# Recognizing an arginine-rich surface of the ribonuclease P protein

An arginine offers a binding partner both a positive charge and a long side chain to lie against. This site, on the ribonuclease P protein component of an Actinomycetota bacterium, mixes arginines with small polar residues, nonpolar side chains and exposed backbone. The chemical problem for a 93-residue minibinder was where to present charge, where to offer hydrogen bonds and where to supply nonpolar surface.

Target sequence: MIGRLQRRSDFTRLTEEGTYVRFGGLWCRMIADSHLEQPQVGYAIGRSFGGAVQRNRMRRRLRVLLHTHADQLRPGLYLVGAQTSLLTASPADLGRAVDGLLHGITKHYE

Starting binder: SGRVERLLEELRRLEREGKLRTPAEMWEIIKGHSPNVQFIATADVLEIRLGRKVTLDEVREETLRILPDPGLREEFERAFEENEGMYELYLSQ

Structure prediction before any mutation:
């Protein structure tokens, strides 16, 4: 169960307080918050990543992979983005990048 | 931290009241805040002023008008380039 980042106040919190995790060309800015019902995820794939089709494809790929591993995320706020090196990433390469990112995220839970 | 949330609430109130008439008035309130907060604050104010959603480029241009010196503008431009994805997502909300 993963929701979407929807509230501007949640973006403000991430800007002030978010912790960075990076792996394999992916990055995440995150705040764990047990008062939330579920992880709230935003996919920050900007114009520098590529054209609109490429950006939408990367958002969909990341969404699917994170939903597949949703049980590894605690409730909280998560902003996820990708460096341009991932523009041509194979499914296997992106899968490994997401696995590594999730490992880094879960280490922040202690 | 509620510091930034209180800032945004104050800015939105002041804009609705017609009290943010010049770039200098805006700068006096947002100075000391990070480039990300500068973007977010400008976006909120501009949306009220124009009565519609705004684009990345509209917020960028207005923020550059608010920032008083070249060093601050350069710092903001680097942050804008690095954070376009987050800014675009913010505006889509």
């Amino acid at each position: 169960m993963i929701g979407r980042l929807q509230r501007r106040s949640d973006f403000t919190r991430l800007t002030e307080e978010g912790t960075y995790v990076r792996f394999g060309g992916l990055w995440c800015r995150m705040i764990a918050d047990s008062h939330l019902e579920q992880p709230q995820v935003g996919y920050a794939i900007g114009r520098s990543f590529g054209g609109a089709v490429q950006r939408n494809r990367m958002r969909r790929r990341l969404r699917v992979l994170l939903h597949t591993h949703a049980d590894q995320l605690r409730p909280g706020l998560y902003l996820v983005g990708a460096q341009t090196s991932l523009l041509t990433a194979s499914p296997a390469d992106l899968g490994r990048a997401v696995d590594g990112l999730l490992h880094g995220i879960t280490k922040h839970y202690e | 931290s509620g510091r930034v949330e209180r800032l945004l609430e104050e800015l939105r109130r002041l804009e609705r009241e017609g009290k943010l008439r010049t770039p200098a008035e805006m700068w006096e309130i947002i100075k000391g805040h990070s480039p990300n907060v500068q973007f977010i604050a400008t976006a909120d104010v501009l949306e009220i002023r124009l009565g519609r959603k705004v684009t990345l480029d509209e917020v960028r241009e207005e923020t550059l008008r608010i920032l008083p010196d070249p060093g601050l503008r350069e710092e903001f431009e680097r942050a804008f380039e690095e954070n376009e994805g987050m800014y675009e997502l913010y505006l889509s909300q």

Nothing was assayed; all structures and effects on binding were predicted by a model. Each trial was compared with the template, the best design up to that point.

## Trial 1: G85Y

G85Y was, by prediction, a large loss for binding. Gly85, in the binder's fifth helix, had only grazed target Ala44, Ile45 and Gly46. Tyrosine rested against target Ala44 and Arg59, but binder Asp57 lost its salt bridge to target Arg47. The ring probably needed more room than this close approach allowed.

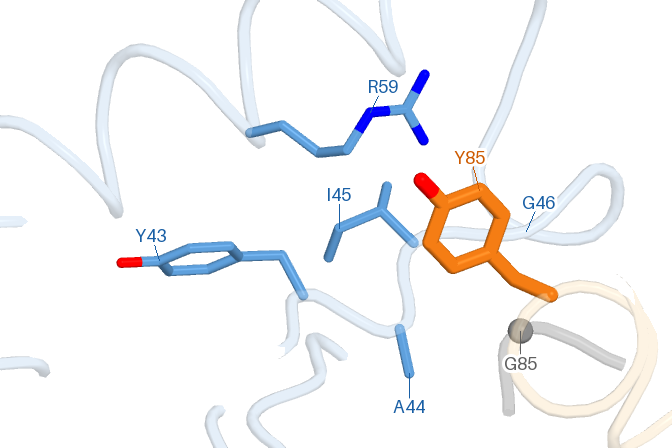
G85Y near target Ala44, Ile45, Gly46 and Arg59, with the old side chain in gray, the new one in orange and target residues in blue. Dashes in these pictures mark polar contacts in a single prediction; a bond that most other predictions lack is treated as absent in the text.

## Trial 2: E47L

E47L seemed to diminish predicted affinity sharply. Glu47, in the binder's third helix, had formed a salt bridge with target Arg8, which leucine hardly reached. The backbone hydrogen bonds from binder Tyr90 and Leu91 to that arginine also vanished, suggesting that the carboxylate held it in position for other partners.

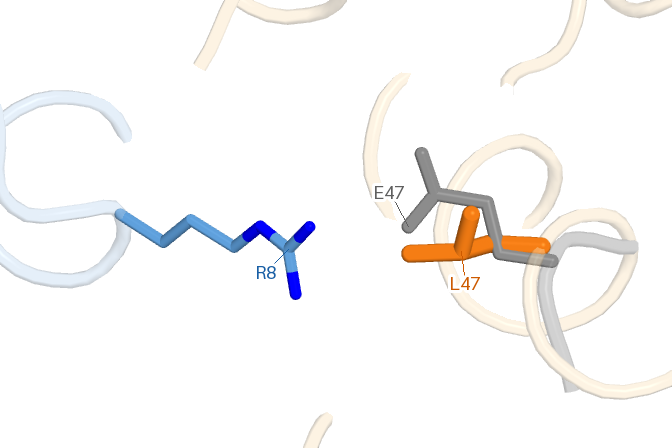
E47L beside target Arg8.

## Trial 3: E84D

With E84D, computed binding went up, and the variant became the template. In the binder's fifth helix, Glu84 had paired with target Arg47. Aspartate instead lay against target Gly46 and hydrogen-bonded to the backbone of Arg47 and Ser48, as well as to the serine itself. Binder Leu56 also settled against Arg47. The shorter acid apparently fitted this stretch well enough to outweigh a lost salt bridge.

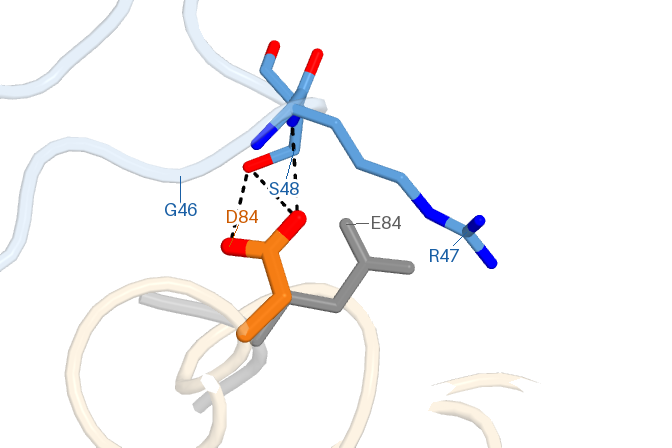
E84D with target Gly46, Arg47 and Ser48.

## Trial 4: E81D

E81D amounted to a predicted loss for binding. Both acids at this position in the binder's fifth helix merely brushed target Ser48, so the contacts did not explain the result. Aspartate's lower helix propensity may have contributed.

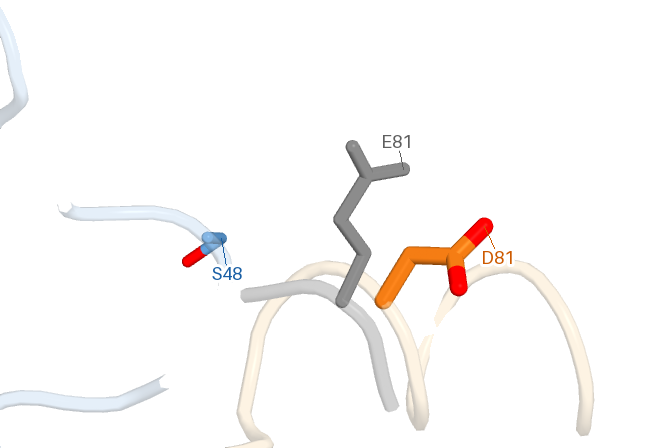
E81D near target Ser48.

## Trial 5: D44E

D44E appeared to leave modelled affinity intact, and the template was retained. Either acid at this position in the binder's third helix formed a salt bridge with target Arg8, so the pairing seemed to accommodate an extra methylene.

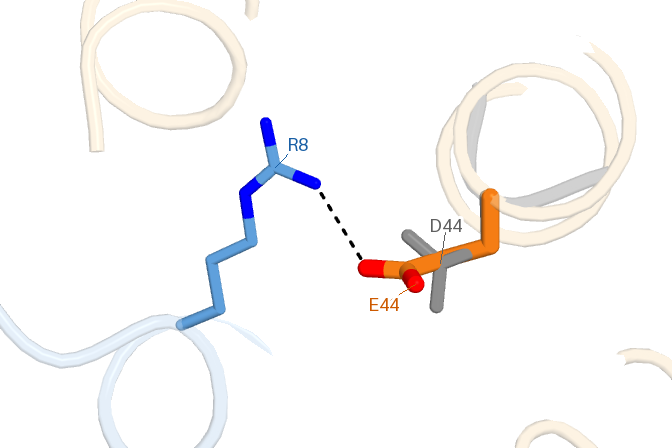
D44E beside target Arg8.

## Trial 6: V4Y

With V4Y, predicted binding fell steeply. Val4, in the binder's first helix, had nestled against target Thr12 and Glu16. Tyrosine kept only the Glu16 contact, and new packing between binder Leu89 and target Tyr43 did not compensate. The ring was probably too bulky to sit where valine had.

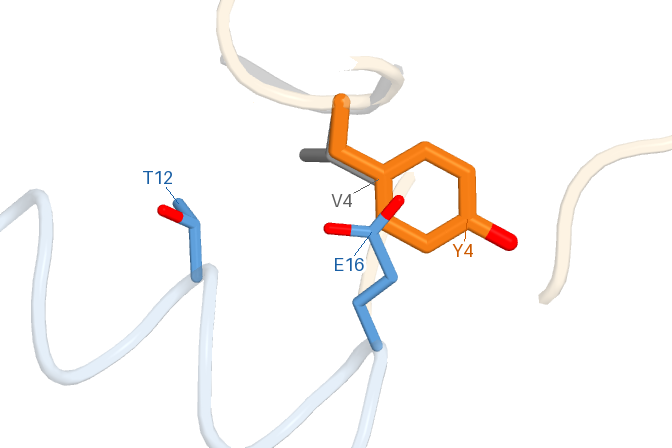
V4Y with target Thr12 and Glu16.

## Trial 7: D44N

D44N was a non-event for computed binding and was not adopted. The amide gave up binder Asp44's salt bridge and scarcely met target Arg8, while binder Leu89 gained contact with target Tyr43. Set beside E47L, this suggested that the two acids facing Arg8 were unequal, with the charge at position 44 the more dispensable.

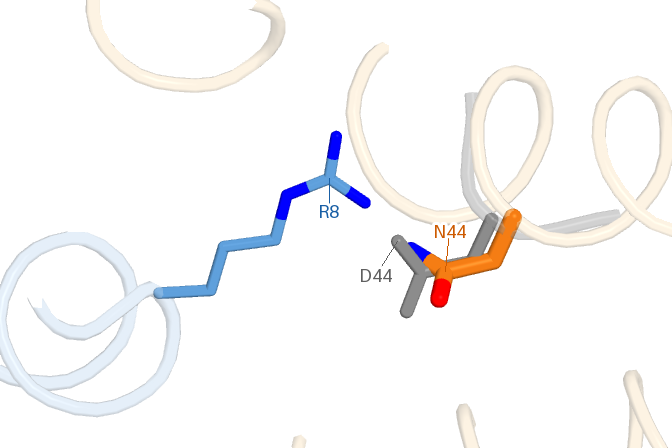
D44N beside target Arg8.

## Trial 8: Y90E

Y90E seemed to diminish expected affinity greatly. Tyr90, in the binder's fifth helix, had lain against target Arg8 and Phe11. Glutamate kept the Phe11 contact and a backbone hydrogen bond to Arg8, but neither packed against the arginine nor formed a salt bridge. The binder's first helix also shifted from target Thr12 toward Ser9. An aromatic face, which can engage both cations and other rings, apparently suited this spot better than a negative charge.

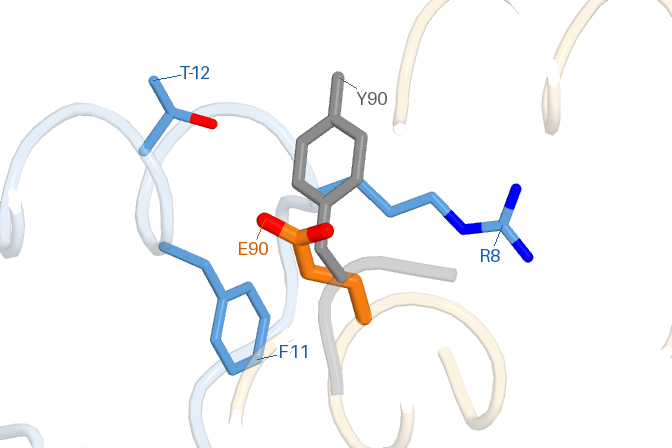
Y90E with target Arg8, Phe11 and Thr12.

## Trial 9: L8F

With L8F, modelled binding went down. Both side chains reached target Thr12 from the binder's first helix, but with phenylalanine, binder Glu5 lost its hydrogen bond to that threonine. Although binder Met86 gained contact with target Thr15, the larger residue may have disturbed the seating of the first helix.

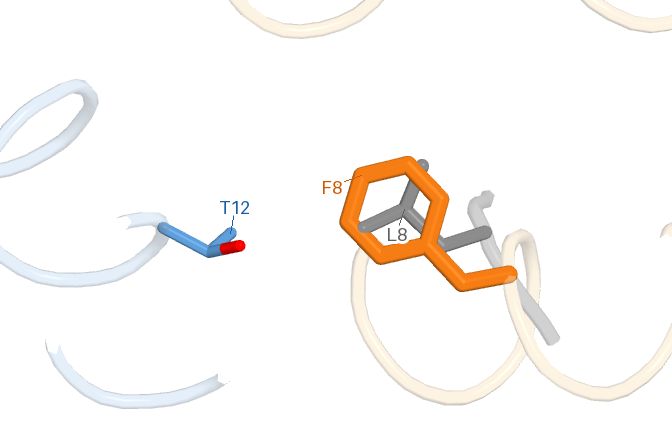
L8F beside target Thr12.

## Trial 10: L8P and Q93A

Together, L8P and Q93A were a large predicted loss for binding. Proline abandoned binder Leu8's contact with target Thr12, and binder Glu5 lost its hydrogen bond there and came near the like-charged target Glu17. At the binder's C-terminus, alanine kept Gln93's contact with target Phe11, lost that with Gln6 and gained a backbone hydrogen bond to Arg8. Proline could have distorted the first helix, but the two effects could not be separated.

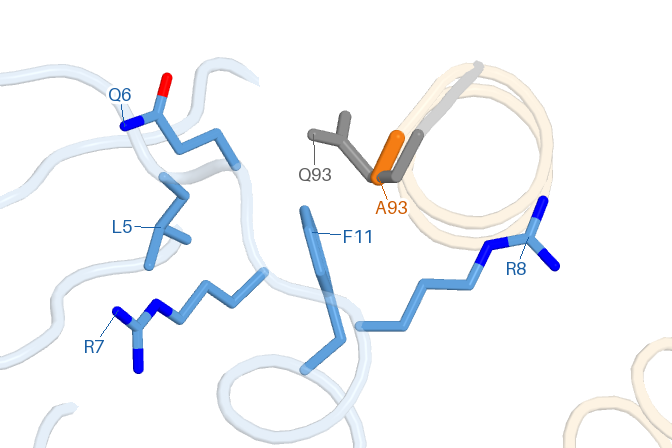
Q93A with target Gln6, Arg8 and Phe11.

## Trial 11: Q93E

Q93E appeared to diminish computed affinity. The binder's terminal residue gained a salt bridge to target Arg4 and stayed against Gln6, but left Phe11. Binder Leu56 also lost its packing on target Arg47. An exposed ion pair, competing with water, may have been a poor exchange for those contacts.

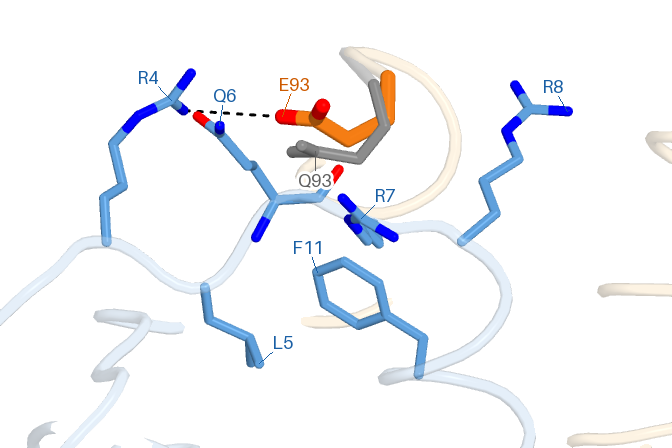
Q93E with target Arg4, Gln6 and Phe11.

## Trial 12: N36P

With N36P, predicted binding rose, and the mutation joined E84D in the template. Binder Asn36 had skimmed target Thr15 and Arg29, and proline skimmed only Thr15, so direct contacts hardly explained the gain. Proline may have steadied the start of the binder's third helix. Elsewhere, binder Val4 regained a backbone hydrogen bond to target Glu16.

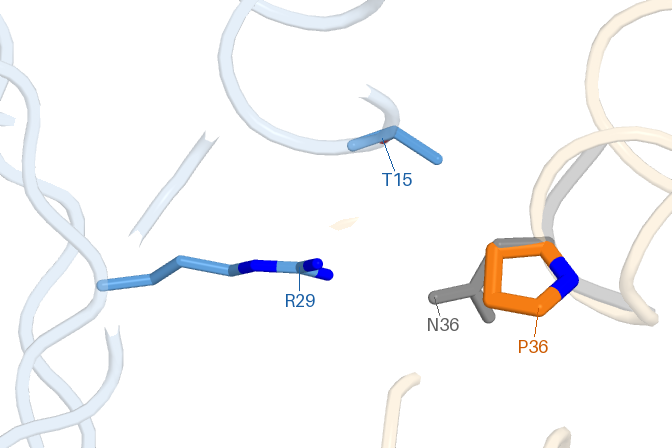
N36P near target Thr15 and Arg29.

## Trial 13: L91F

L91F came out as a loss for modelled binding. Leu91, late in the binder's fifth helix, had made a backbone hydrogen bond to target Arg8, which disappeared with phenylalanine. Binder Leu8 and Leu56 also lost contact with target Thr12 and Arg47, respectively. The side chain probably mattered through how it positioned the main chain.

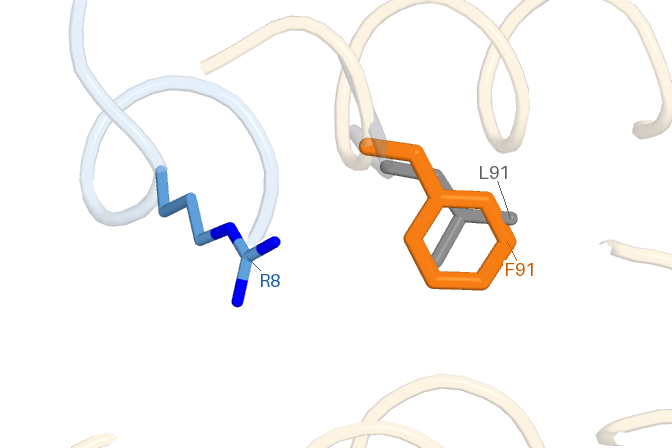
L91F beside target Arg8.

## Trial 14: V4I

V4I seemed to leave expected affinity intact and was not carried forward. Isoleucine preserved binder Val4's packing on target Thr12 and Glu16 and its backbone hydrogen bond to Glu16. It also reached target Thr15, while binder Leu8 lost contact with Thr12. The position apparently tolerated one more carbon on a branched aliphatic side chain.

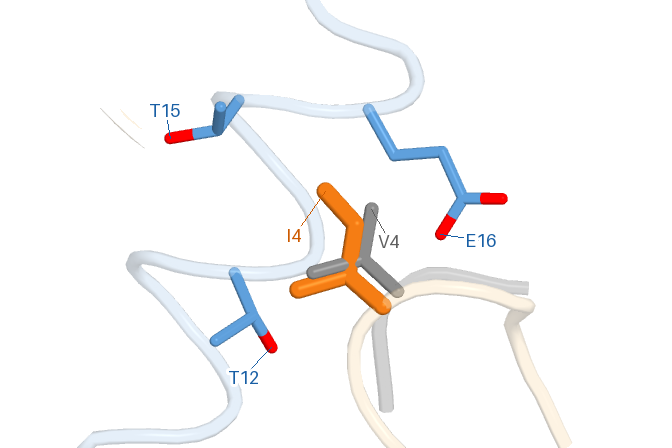
V4I with target Thr12, Thr15 and Glu16.

## Trial 15: I40F and D44E

With I40F and D44E together, computed binding went up, and both entered the template. In the binder's third helix, Ile40 had barely reached target Thr12, whereas phenylalanine spread across Phe11, Thr12 and Thr15. Binder Glu44 maintained the salt bridge to target Arg8, and binder Pro36 now rested on target Thr15. Since D44E alone had been neutral on an earlier template, the likelier source of the gain was the ring covering this patch.

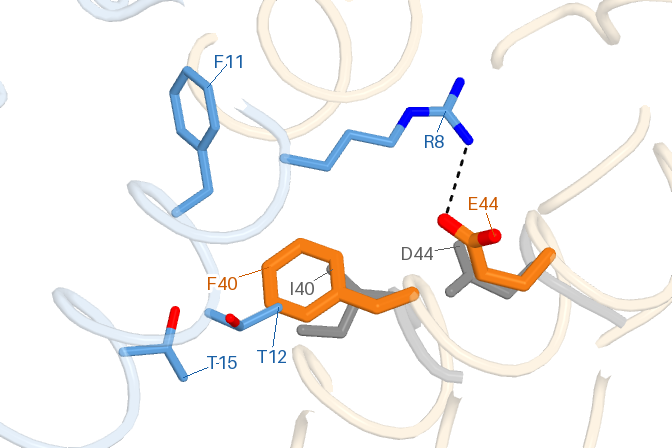
I40F and D44E with target Arg8, Phe11, Thr12 and Thr15.

## Trial 16: F40Q

F40Q registered as a predicted loss for binding. Glutamine replaced the binder ring's packing with hydrogen bonds to target Thr12 and Thr15, and no longer lay against Phe11. Binder Glu5 also lost its contacts with target Ser9 and Thr12. Threonine presents both a methyl and a hydroxyl, and these two appeared to reward nonpolar cover more than hydrogen bonding.

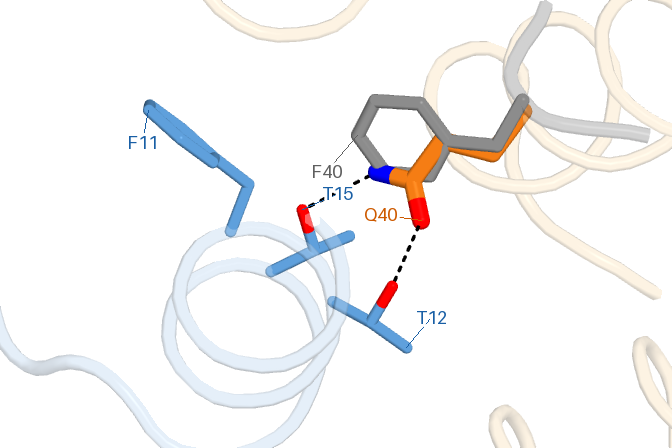
F40Q with target Phe11, Thr12 and Thr15.

## Trial 17: E88F

E88F appeared to leave modelled affinity unchanged, so the template stood. Glu88, in the binder's fifth helix, had only glanced off target Ile45, Gly46 and Arg47, and phenylalanine found no lasting contact. Binder Gln93 gained packing on target Arg7, but position 88 itself seemed peripheral.

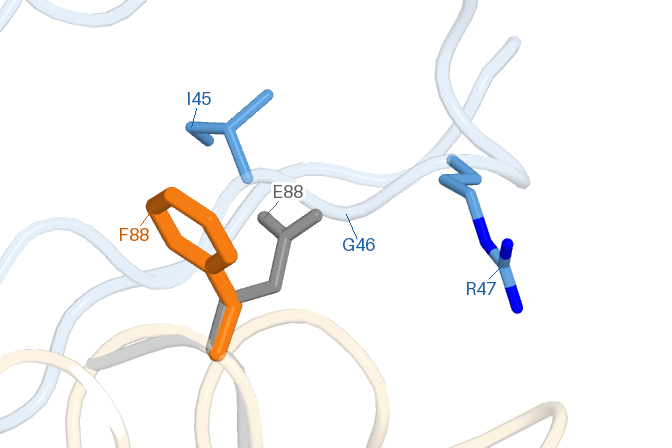
E88F near target Ile45, Gly46 and Arg47.

## Trial 18: M86Y

With M86Y, expected binding went down. Like Met86 in the binder's fifth helix, tyrosine lay against target Phe11 and Leu79. It added hydrogen bonds to target Thr15 and to the backbone of Phe11 and Thr15. However, binder Phe40 lost contact with Thr15, suggesting that the rigid ring competed for space that flexible methionine could share.

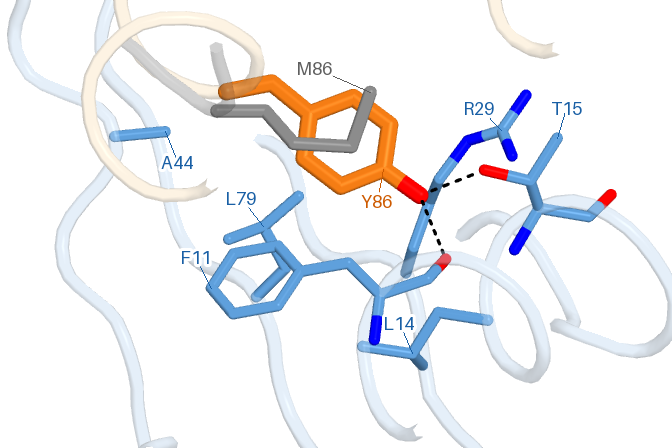
M86Y with target Phe11, Thr15 and Leu79.

## Trial 19: Y90R and L91I

Y90R and L91I were jointly a loss for predicted binding. Binder Arg90 still packed against target Arg8 and Phe11, but brought a positive charge close to Arg8 and lacked tyrosine's backbone hydrogen bond. Binder Ile91 lost leucine's backbone bond too, and binder Gln93 no longer lay against Arg8. Charge repulsion and an altered helix end were both plausible causes, and neither mutation was tested alone.

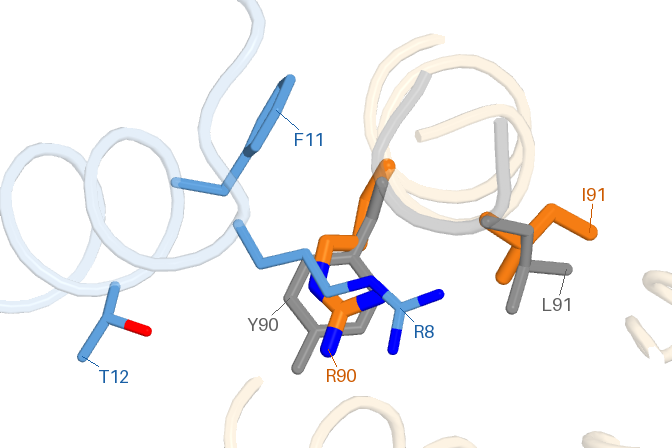
Y90R and L91I with target Arg8, Phe11 and Thr12.

## The resulting design

The best design was the template from trial 15, carrying N36P, I40F, D44E and E84D. It was predicted to bind far better than the starting binder, with a confidently modelled interface.

Final binder: SGRVERLLEELRRLEREGKLRTPAEMWEIIKGHSPPVQFFATAEVLEIRLGRKVTLDEVREETLRILPDPGLREEFERAFEENDGMYELYLSQ

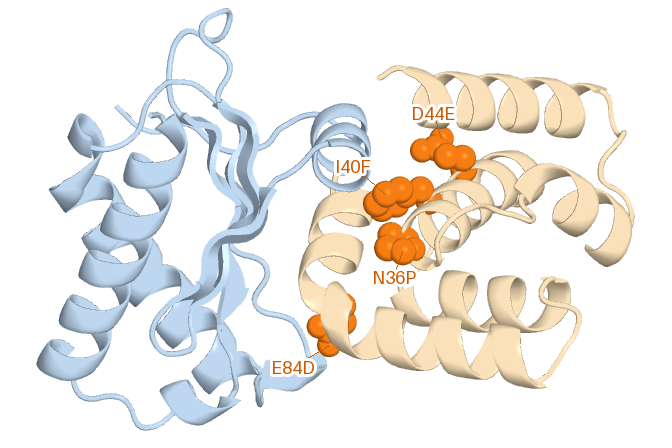
The whole final complex, with the target in pale blue, the binder in pale orange and the side chains that differ from the start as orange spheres.

## What this target asks of a binder

At target Arg8, the predictions favored an acid at binder position 47, an aromatic face at 90 and leucine at 91, with backbone hydrogen bonds from the latter two. Position 44 accepted Asp, Glu or Asn.

Around target Phe11, Thr12 and Thr15, they favored fitted nonpolar cover: phenylalanine at binder position 40, methionine at 86 and valine or isoleucine at 4, supported by Leu89 and Gln93. Proline was preferred to asparagine at 36.

At the target's Gly46–Ser48 stretch, they favored a short, hydrogen-bonding aspartate at binder position 84 with glycine beside it, while binder Leu56 and Asp57 engaged target Arg47.

The predictions argued against aromatic rings at binder positions 4, 8, 85, 86 and 91, against glutamate at 90 or 93, and against shortening Glu81. On this surface, an added salt bridge or hydrogen bond tended not to improve predicted binding when it displaced existing packing.